Engineer: The target is uS10, a protein of the small ribosomal subunit of Acinetobacter baumannii. Its sequence is: MSNQRIRIRLKSFDHRLIDQSAQEIVETAKRTGAQVCGPIPMPTRIERFNVLTSPHVNKDARDQYEIRTYKRLIDIVQPTDKTVDALMKLDLAAGVDVQIALG

The starting binder is this antibody Fv: VH: QVQLQQSGPRLVRPSQTLSLTCAISGDSISNGYNSWSWIRQSPSRGLEWLGRTLNRGRWKNYYAVSVKSRITVNPDTSRNQFTLQLNSVTPEDTALYYCARADSKVRFDSTFDYWGQGTLVTVSS VL: QSALTQPASVSGSPGQSITISCTGTSSDGGDLDDLSWYQQHPDKAPKVLLYDVSERPSGVSSRFSGSKSGNTASLTISGLQAEDQADYHCSSYIFGQRFVFGGGTKLTVL

What does the site look like?

Analyst: It spans basic strand residues such as R9, K11, R45 and K71, a hydrophobic patch around M88, I100 and L102, and the acidic D91 and D97. Bare residue names are the target's, while HC and LC mark the binder's heavy and light chains, each numbered sequentially. All structures and binding changes here are computed, not measured.

Engineer: What do HC G32→L, LC G30→V and LC F95→M do?

Analyst: Predicted binding is about the same, so the start remains the running best. In CDR-H1, leucine settles against M88, but HC Y33 loses that contact. LC V30 keeps the backbone hydrogen bond to R45, and LC M95 in CDR-L3 gives up S12.

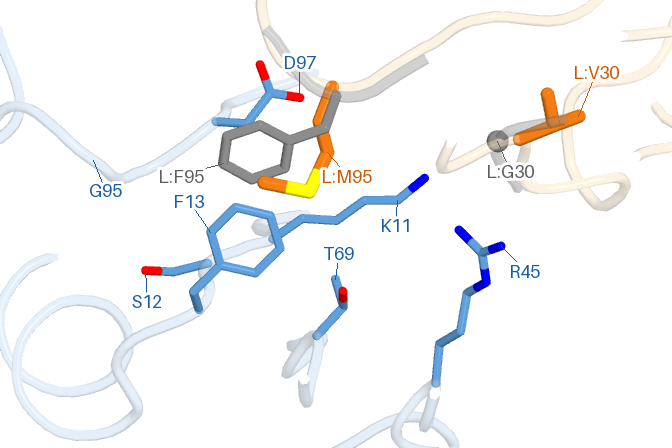
LC F95→M and LC G30→V near K11, F13, R45 and D97, with old side chains gray, new ones orange and target residues blue. Only one of the repeated predictions is pictured each time, with dashes for its possible hydrogen bonds; the description keeps to bonds found in a majority of the models.

Engineer: And HC N31→G in CDR-H1 with HC R107→G in CDR-H3?

Analyst: A predicted gain, and both carry forward. Neither position holds the target firmly before or after, but HC S104 and HC K105 now rest on L102, and LC D31 pairs with R45. Glycine may let the loops settle, though neither substitution can be credited alone.

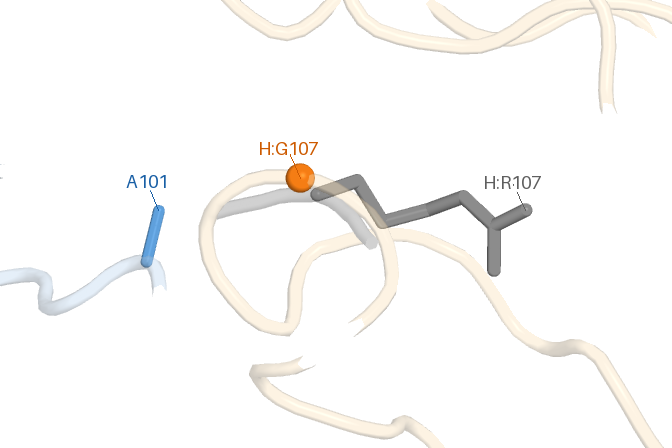
HC R107→G beside A101.

Engineer: What about LC D31→E and LC D34→Q in CDR-L1?

Analyst: They are expected to hurt and are dropped. LC E31 forms salt bridges with K11 and K71 instead of R45 and K71. Neutral LC Q34 replaces the R9 salt bridge with hydrogen bonds, plausibly a poor trade on this basic surface. HC S104 also releases L102.

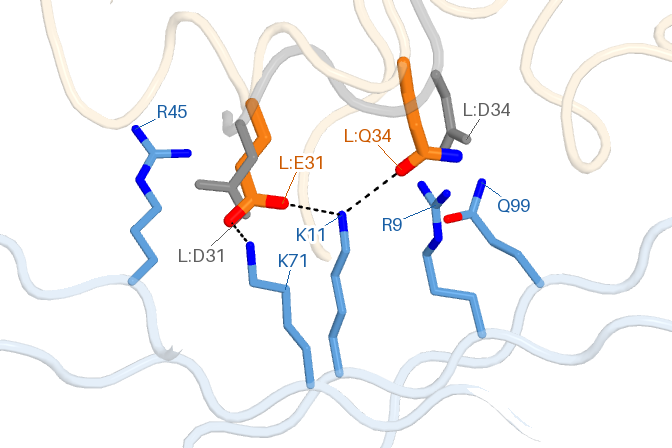
LC D31→E and LC D34→Q among R9, K11, R45 and K71.

Engineer: How do HC F108→G, LC S26→K and LC G96→E fare?

Analyst: Predicted binding is far weaker, so none stays. CDR-H3 loses a ring that covers R7 through R9 and Q99 through A101. LC K26 loses the backbone bond to R45, and LC E96 puts an acid beside D97. Any of these could contribute.

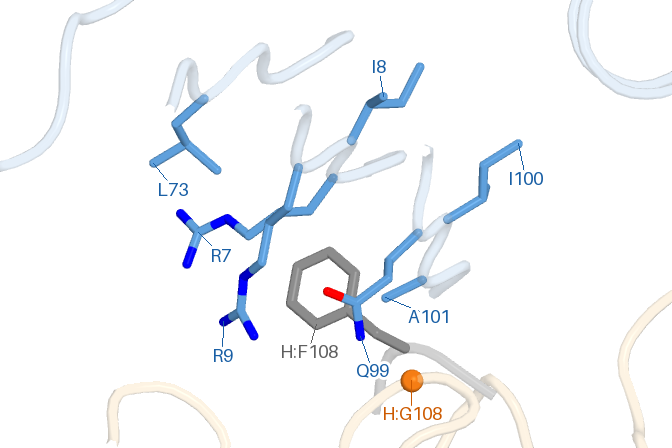
HC F108→G against R7, R9, Q99 and A101.

Engineer: Suppose the round combines HC Y33→F, LC F95→M and LC Q97→N?

Analyst: That outperforms in silico and becomes the running best. Without the hydroxyl, HC F33 adds L87 and I100 to its hydrophobic contacts. Flexible LC M95 reaches T69, while LC N97 bonds to D97 through backbone and side chain but releases V98. New backbone bonds join HC G57 to M88 and HC D109 to I100. A closer fit seems likely, with credit going to the set.

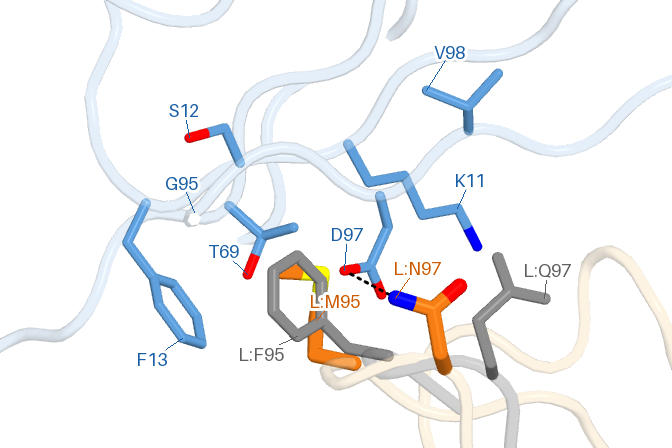
LC F95→M and LC Q97→N near F13, T69, D97 and V98.

Engineer: What follows from HC N34→S, LC G30→V and LC D34→E?

Analyst: They are predicted to be harmless but are not adopted. HC S34 makes no lasting contact, and LC V30 keeps the R45 bond. LC E34 preserves the salt bridges to R9 and K11 and leans on R9, while LC D33 loses K71.

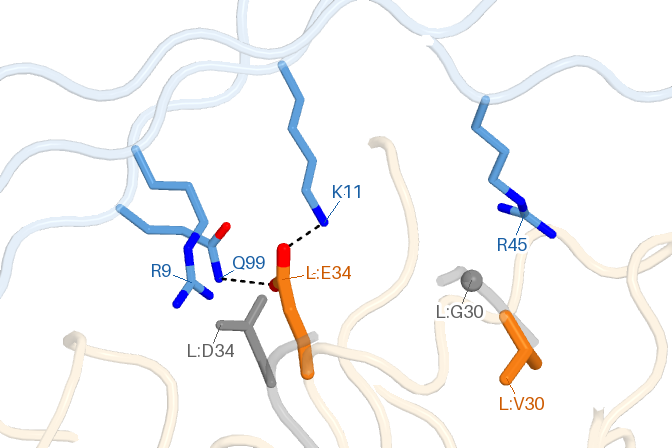
LC D34→E and LC G30→V with R9, K11, R45 and Q99.

Engineer: And HC S104→G, HC K105→E and HC D109→P, all in CDR-H3?

Analyst: A predicted loss, so the running best stands. Proline has no amide hydrogen, and the bonds from HC D109 to the I100 backbone vanish. HC G104 keeps its backbone bond to L102 but loses the packing, while HC E105 still touches L102. The loop's grip may loosen overall.

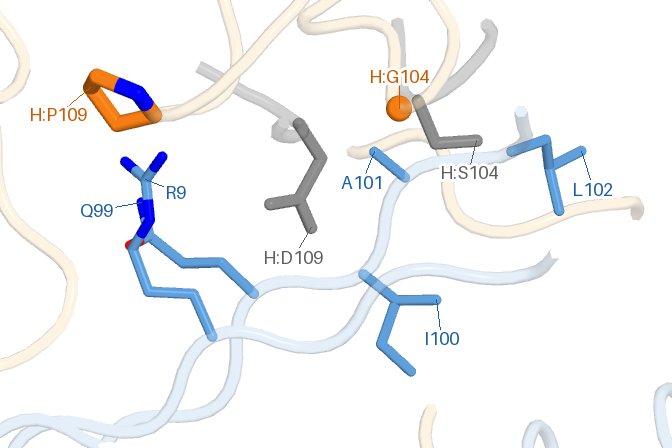
HC S104→G and HC D109→P near Q99, I100 and L102.

Engineer: What of HC S104→L, LC D31→E and LC G96→K?

Analyst: The set underperforms badly in silico and is discarded. HC L104 enters the hydrophobic patch but loses the L102 backbone bond, and HC F33 leaves V84, L87 and M88, suggesting competition for space. LC E31 loses K71, and LC K96 adds contact with D97.

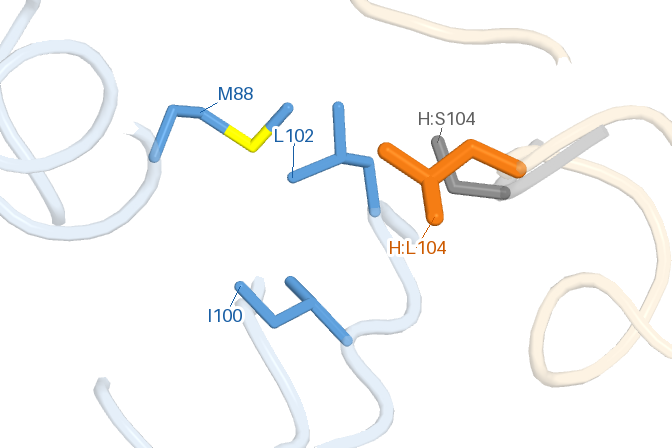
HC S104→L beside M88, I100 and L102.

Engineer: How about HC S104→I, HC K105→L and HC F108→Q?

Analyst: Predicted binding barely moves, and none is kept. HC Q108 retains only A101 from the ring's broad footprint, and HC L105 leaves L102. HC I104 lies against I100 and L102, and HC G107 takes over the L102 backbone bond. That may compensate, but the contacts do not fully explain it.

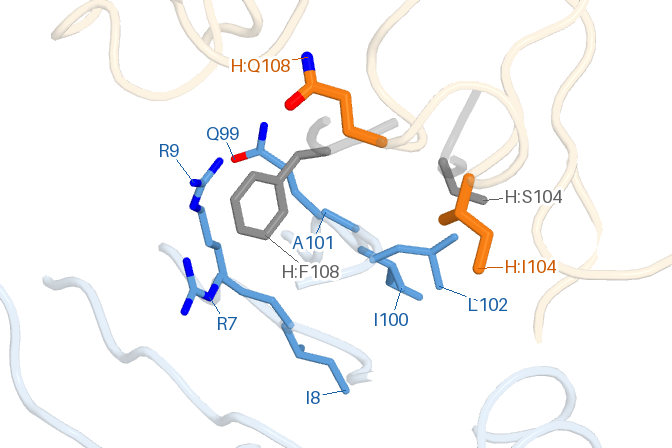
HC F108→Q and HC S104→I near R9, I100, A101 and L102.

Engineer: What happens with HC S104→G and HC D109→S?

Analyst: Predicted binding is weaker, so the pair is set aside. HC S109 still bonds to I100, but no longer backbone to backbone. HC G104 and HC K105 both lack packing with L102, again suggesting a looser hold on that strand.

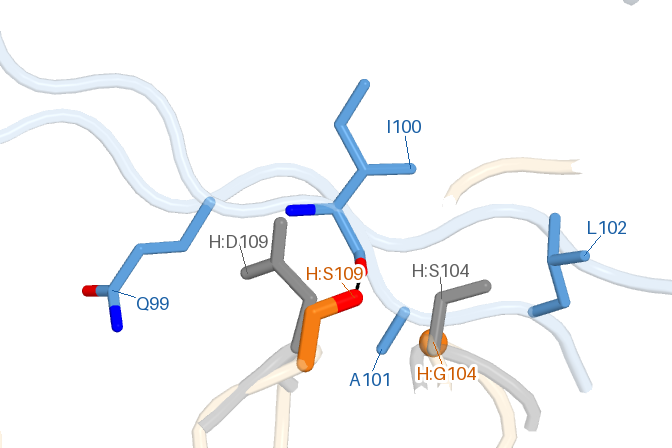
HC S104→G and HC D109→S along Q99 through L102.

Engineer: And HC G32→L with LC G30→V?

Analyst: There is no clear predicted change, and the running best stays. Leucine meets M88 and valine preserves the R45 bond, but HC F33 loses L87 and HC R58 loses its D91 salt bridge. These shifts may cancel.

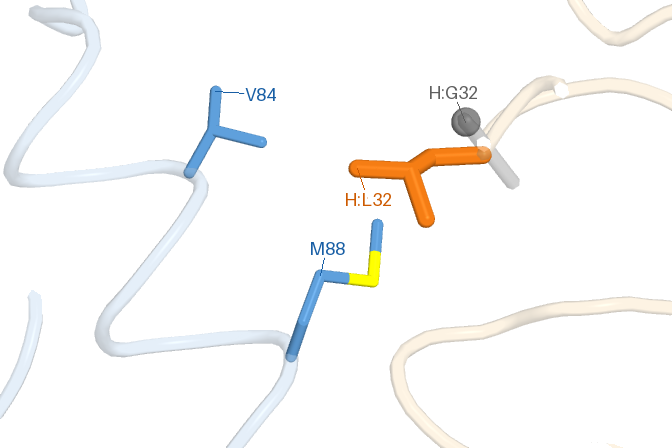
HC G32→L beside V84 and M88.

Engineer: What if HC G32→L comes with HC D109→G?

Analyst: The pair is predicted to be harmless and is not retained. Leucine again meets M88, while HC G109 loses the I100 bonds. Losing those bonds therefore cannot by itself account for the rounds with proline and serine there.

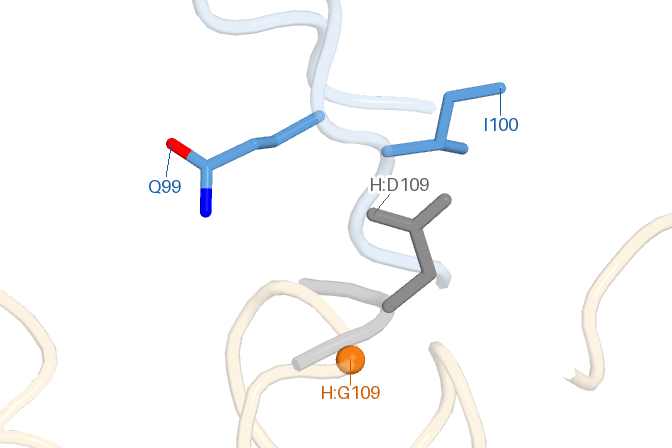
HC D109→G beside Q99 and I100.

Engineer: What do HC N55→Y in CDR-H2 and LC Y93→L in CDR-L3 bring?

Analyst: Roughly a tie in silico, so neither carries forward. HC Y55 only grazes M88, as the asparagine does. LC L93 keeps Q99 but lacks the hydroxyl to bond with D97, and LC D34 loses its salt bridges. The contacts leave this tolerance unexplained.

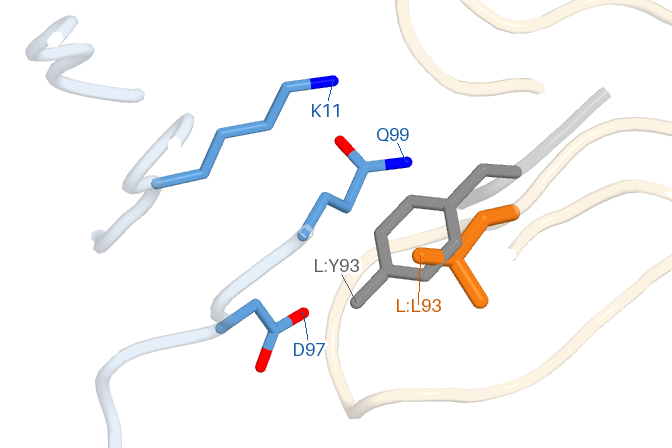
LC Y93→L near K11, D97 and Q99.

Engineer: And HC R56→L, HC G57→W and LC D33→I?

Analyst: A large predicted loss, and all are dropped. Beforehand, HC G57 bonds to the M88 backbone and LC D33 pairs with K71. Afterwards the binder cannot be placed reliably, so crowding by tryptophan or the loss of charges is only a guess.

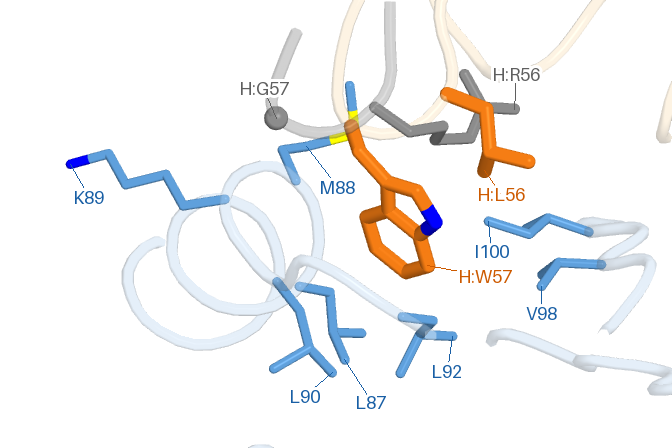
HC G57→W and HC R56→L with M88, K89, L90 and I100.

Engineer: How do HC G32→L, HC S104→G and LC D34→E do together?

Analyst: They are expected to help slightly and join the running best. HC L32 covers V84, L87, M88 and I100, while HC F33 shifts off that helix toward I6 and A101. HC G104 keeps the L102 backbone bond and may leave room for the shift. The longer LC E34 lies along R9 with its salt bridges intact. Each appears earlier without a gain, so context seems to matter.

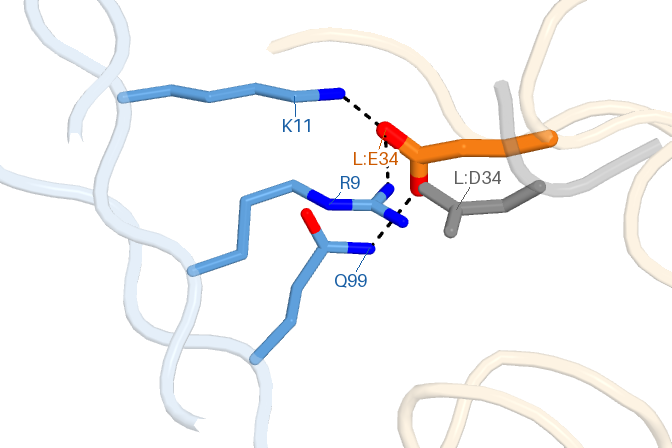
LC D34→E with R9, K11 and Q99.

Engineer: What about HC S30→F, LC I94→H and LC M95→F?

Analyst: They are predicted to be harmful and are left out. HC F30 finds no stable contact, LC H94 only brushes D97, and LC F95 touches the same residues as methionine. The cost may be indirect, since HC L32 loses L87 and I100 as HC F33 moves back toward the helix.

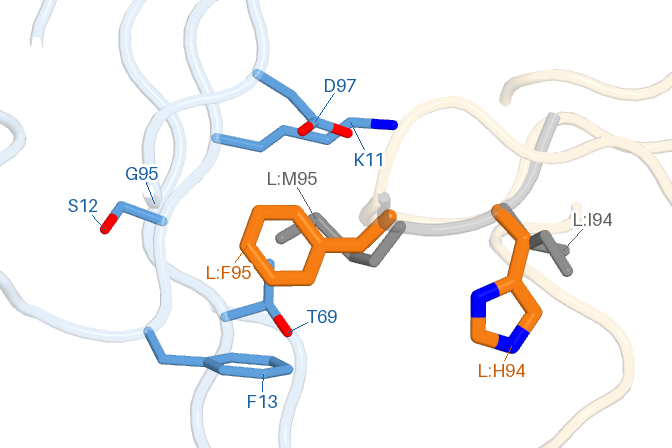
LC M95→F and LC I94→H near K11, F13, T69 and D97.

Engineer: And HC K60→Y with HC G104→L?

Analyst: Predicted binding is much weaker, and neither is kept. Tyrosine removes a CDR-H2 salt bridge to D91. HC L104 keeps the L102 backbone bond and reaches M88, but HC L32 loses V84, L87 and I100. Lost charge and crowding are both plausible causes.

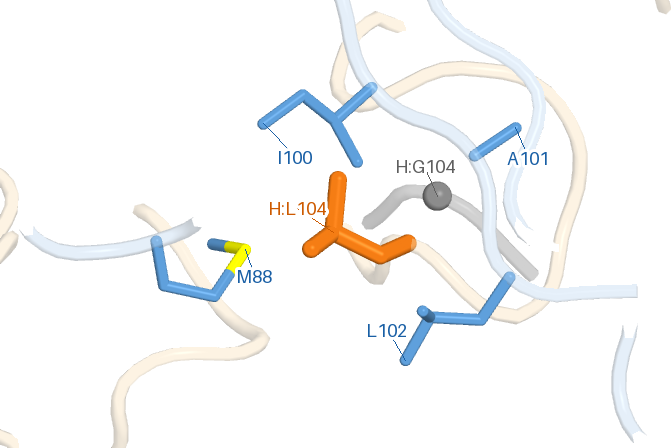
HC G104→L among M88, I100, A101 and L102.

Engineer: Which design is best overall?

Analyst: The one carrying HC N31→G, HC G32→L, HC Y33→F, HC S104→G, HC R107→G, LC D34→E, LC F95→M and LC Q97→N. Its predicted binding is far stronger than the start's, with a confidently modelled interface. Its sequence is: VH: QVQLQQSGPRLVRPSQTLSLTCAISGDSISGLFNSWSWIRQSPSRGLEWLGRTLNRGRWKNYYAVSVKSRITVNPDTSRNQFTLQLNSVTPEDTALYYCARADGKVGFDSTFDYWGQGTLVTVSS VL: QSALTQPASVSGSPGQSITISCTGTSSDGGDLDELSWYQQHPDKAPKVLLYDVSERPSGVSSRFSGSKSGNTASLTISGLQAEDQADYHCSSYIMGNRFVFGGGTKLTVL

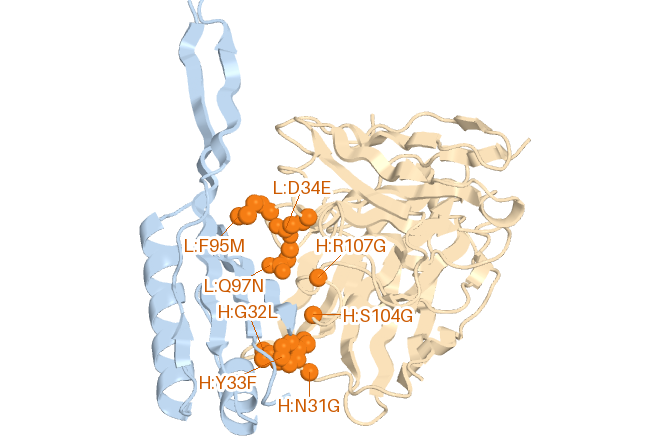
The final complex, with the target pale blue, the binder pale orange and side chains that differ from the start as orange spheres.

Engineer: What does this target want from a binder?

Analyst: The predictions favor hydrophobic side chains at HC L32 and HC F33 for the patch around M88, I100 and L102. They favor a CDR-H3 that bonds to the backbone of I100 and L102, with small HC G104 and the HC F108 ring across the strands, although one combination with isoleucine and glutamine at those positions holds level.

Around that core they favor complementary charges: LC D31 and LC E34 facing K71, R9 and K11, and HC R58 and HC K60 facing D91. CDR-L3 supplies hydrogen bonds to D97 and nonpolar packing from LC M95.

They disfavor combinations that put leucine at HC 104, glycine at HC 108, glutamate at LC 31 or a charge at LC 96, or that strip charges from CDR-H2 or CDR-L1. Because substitutions come in groups, each warning about a single position is an inference.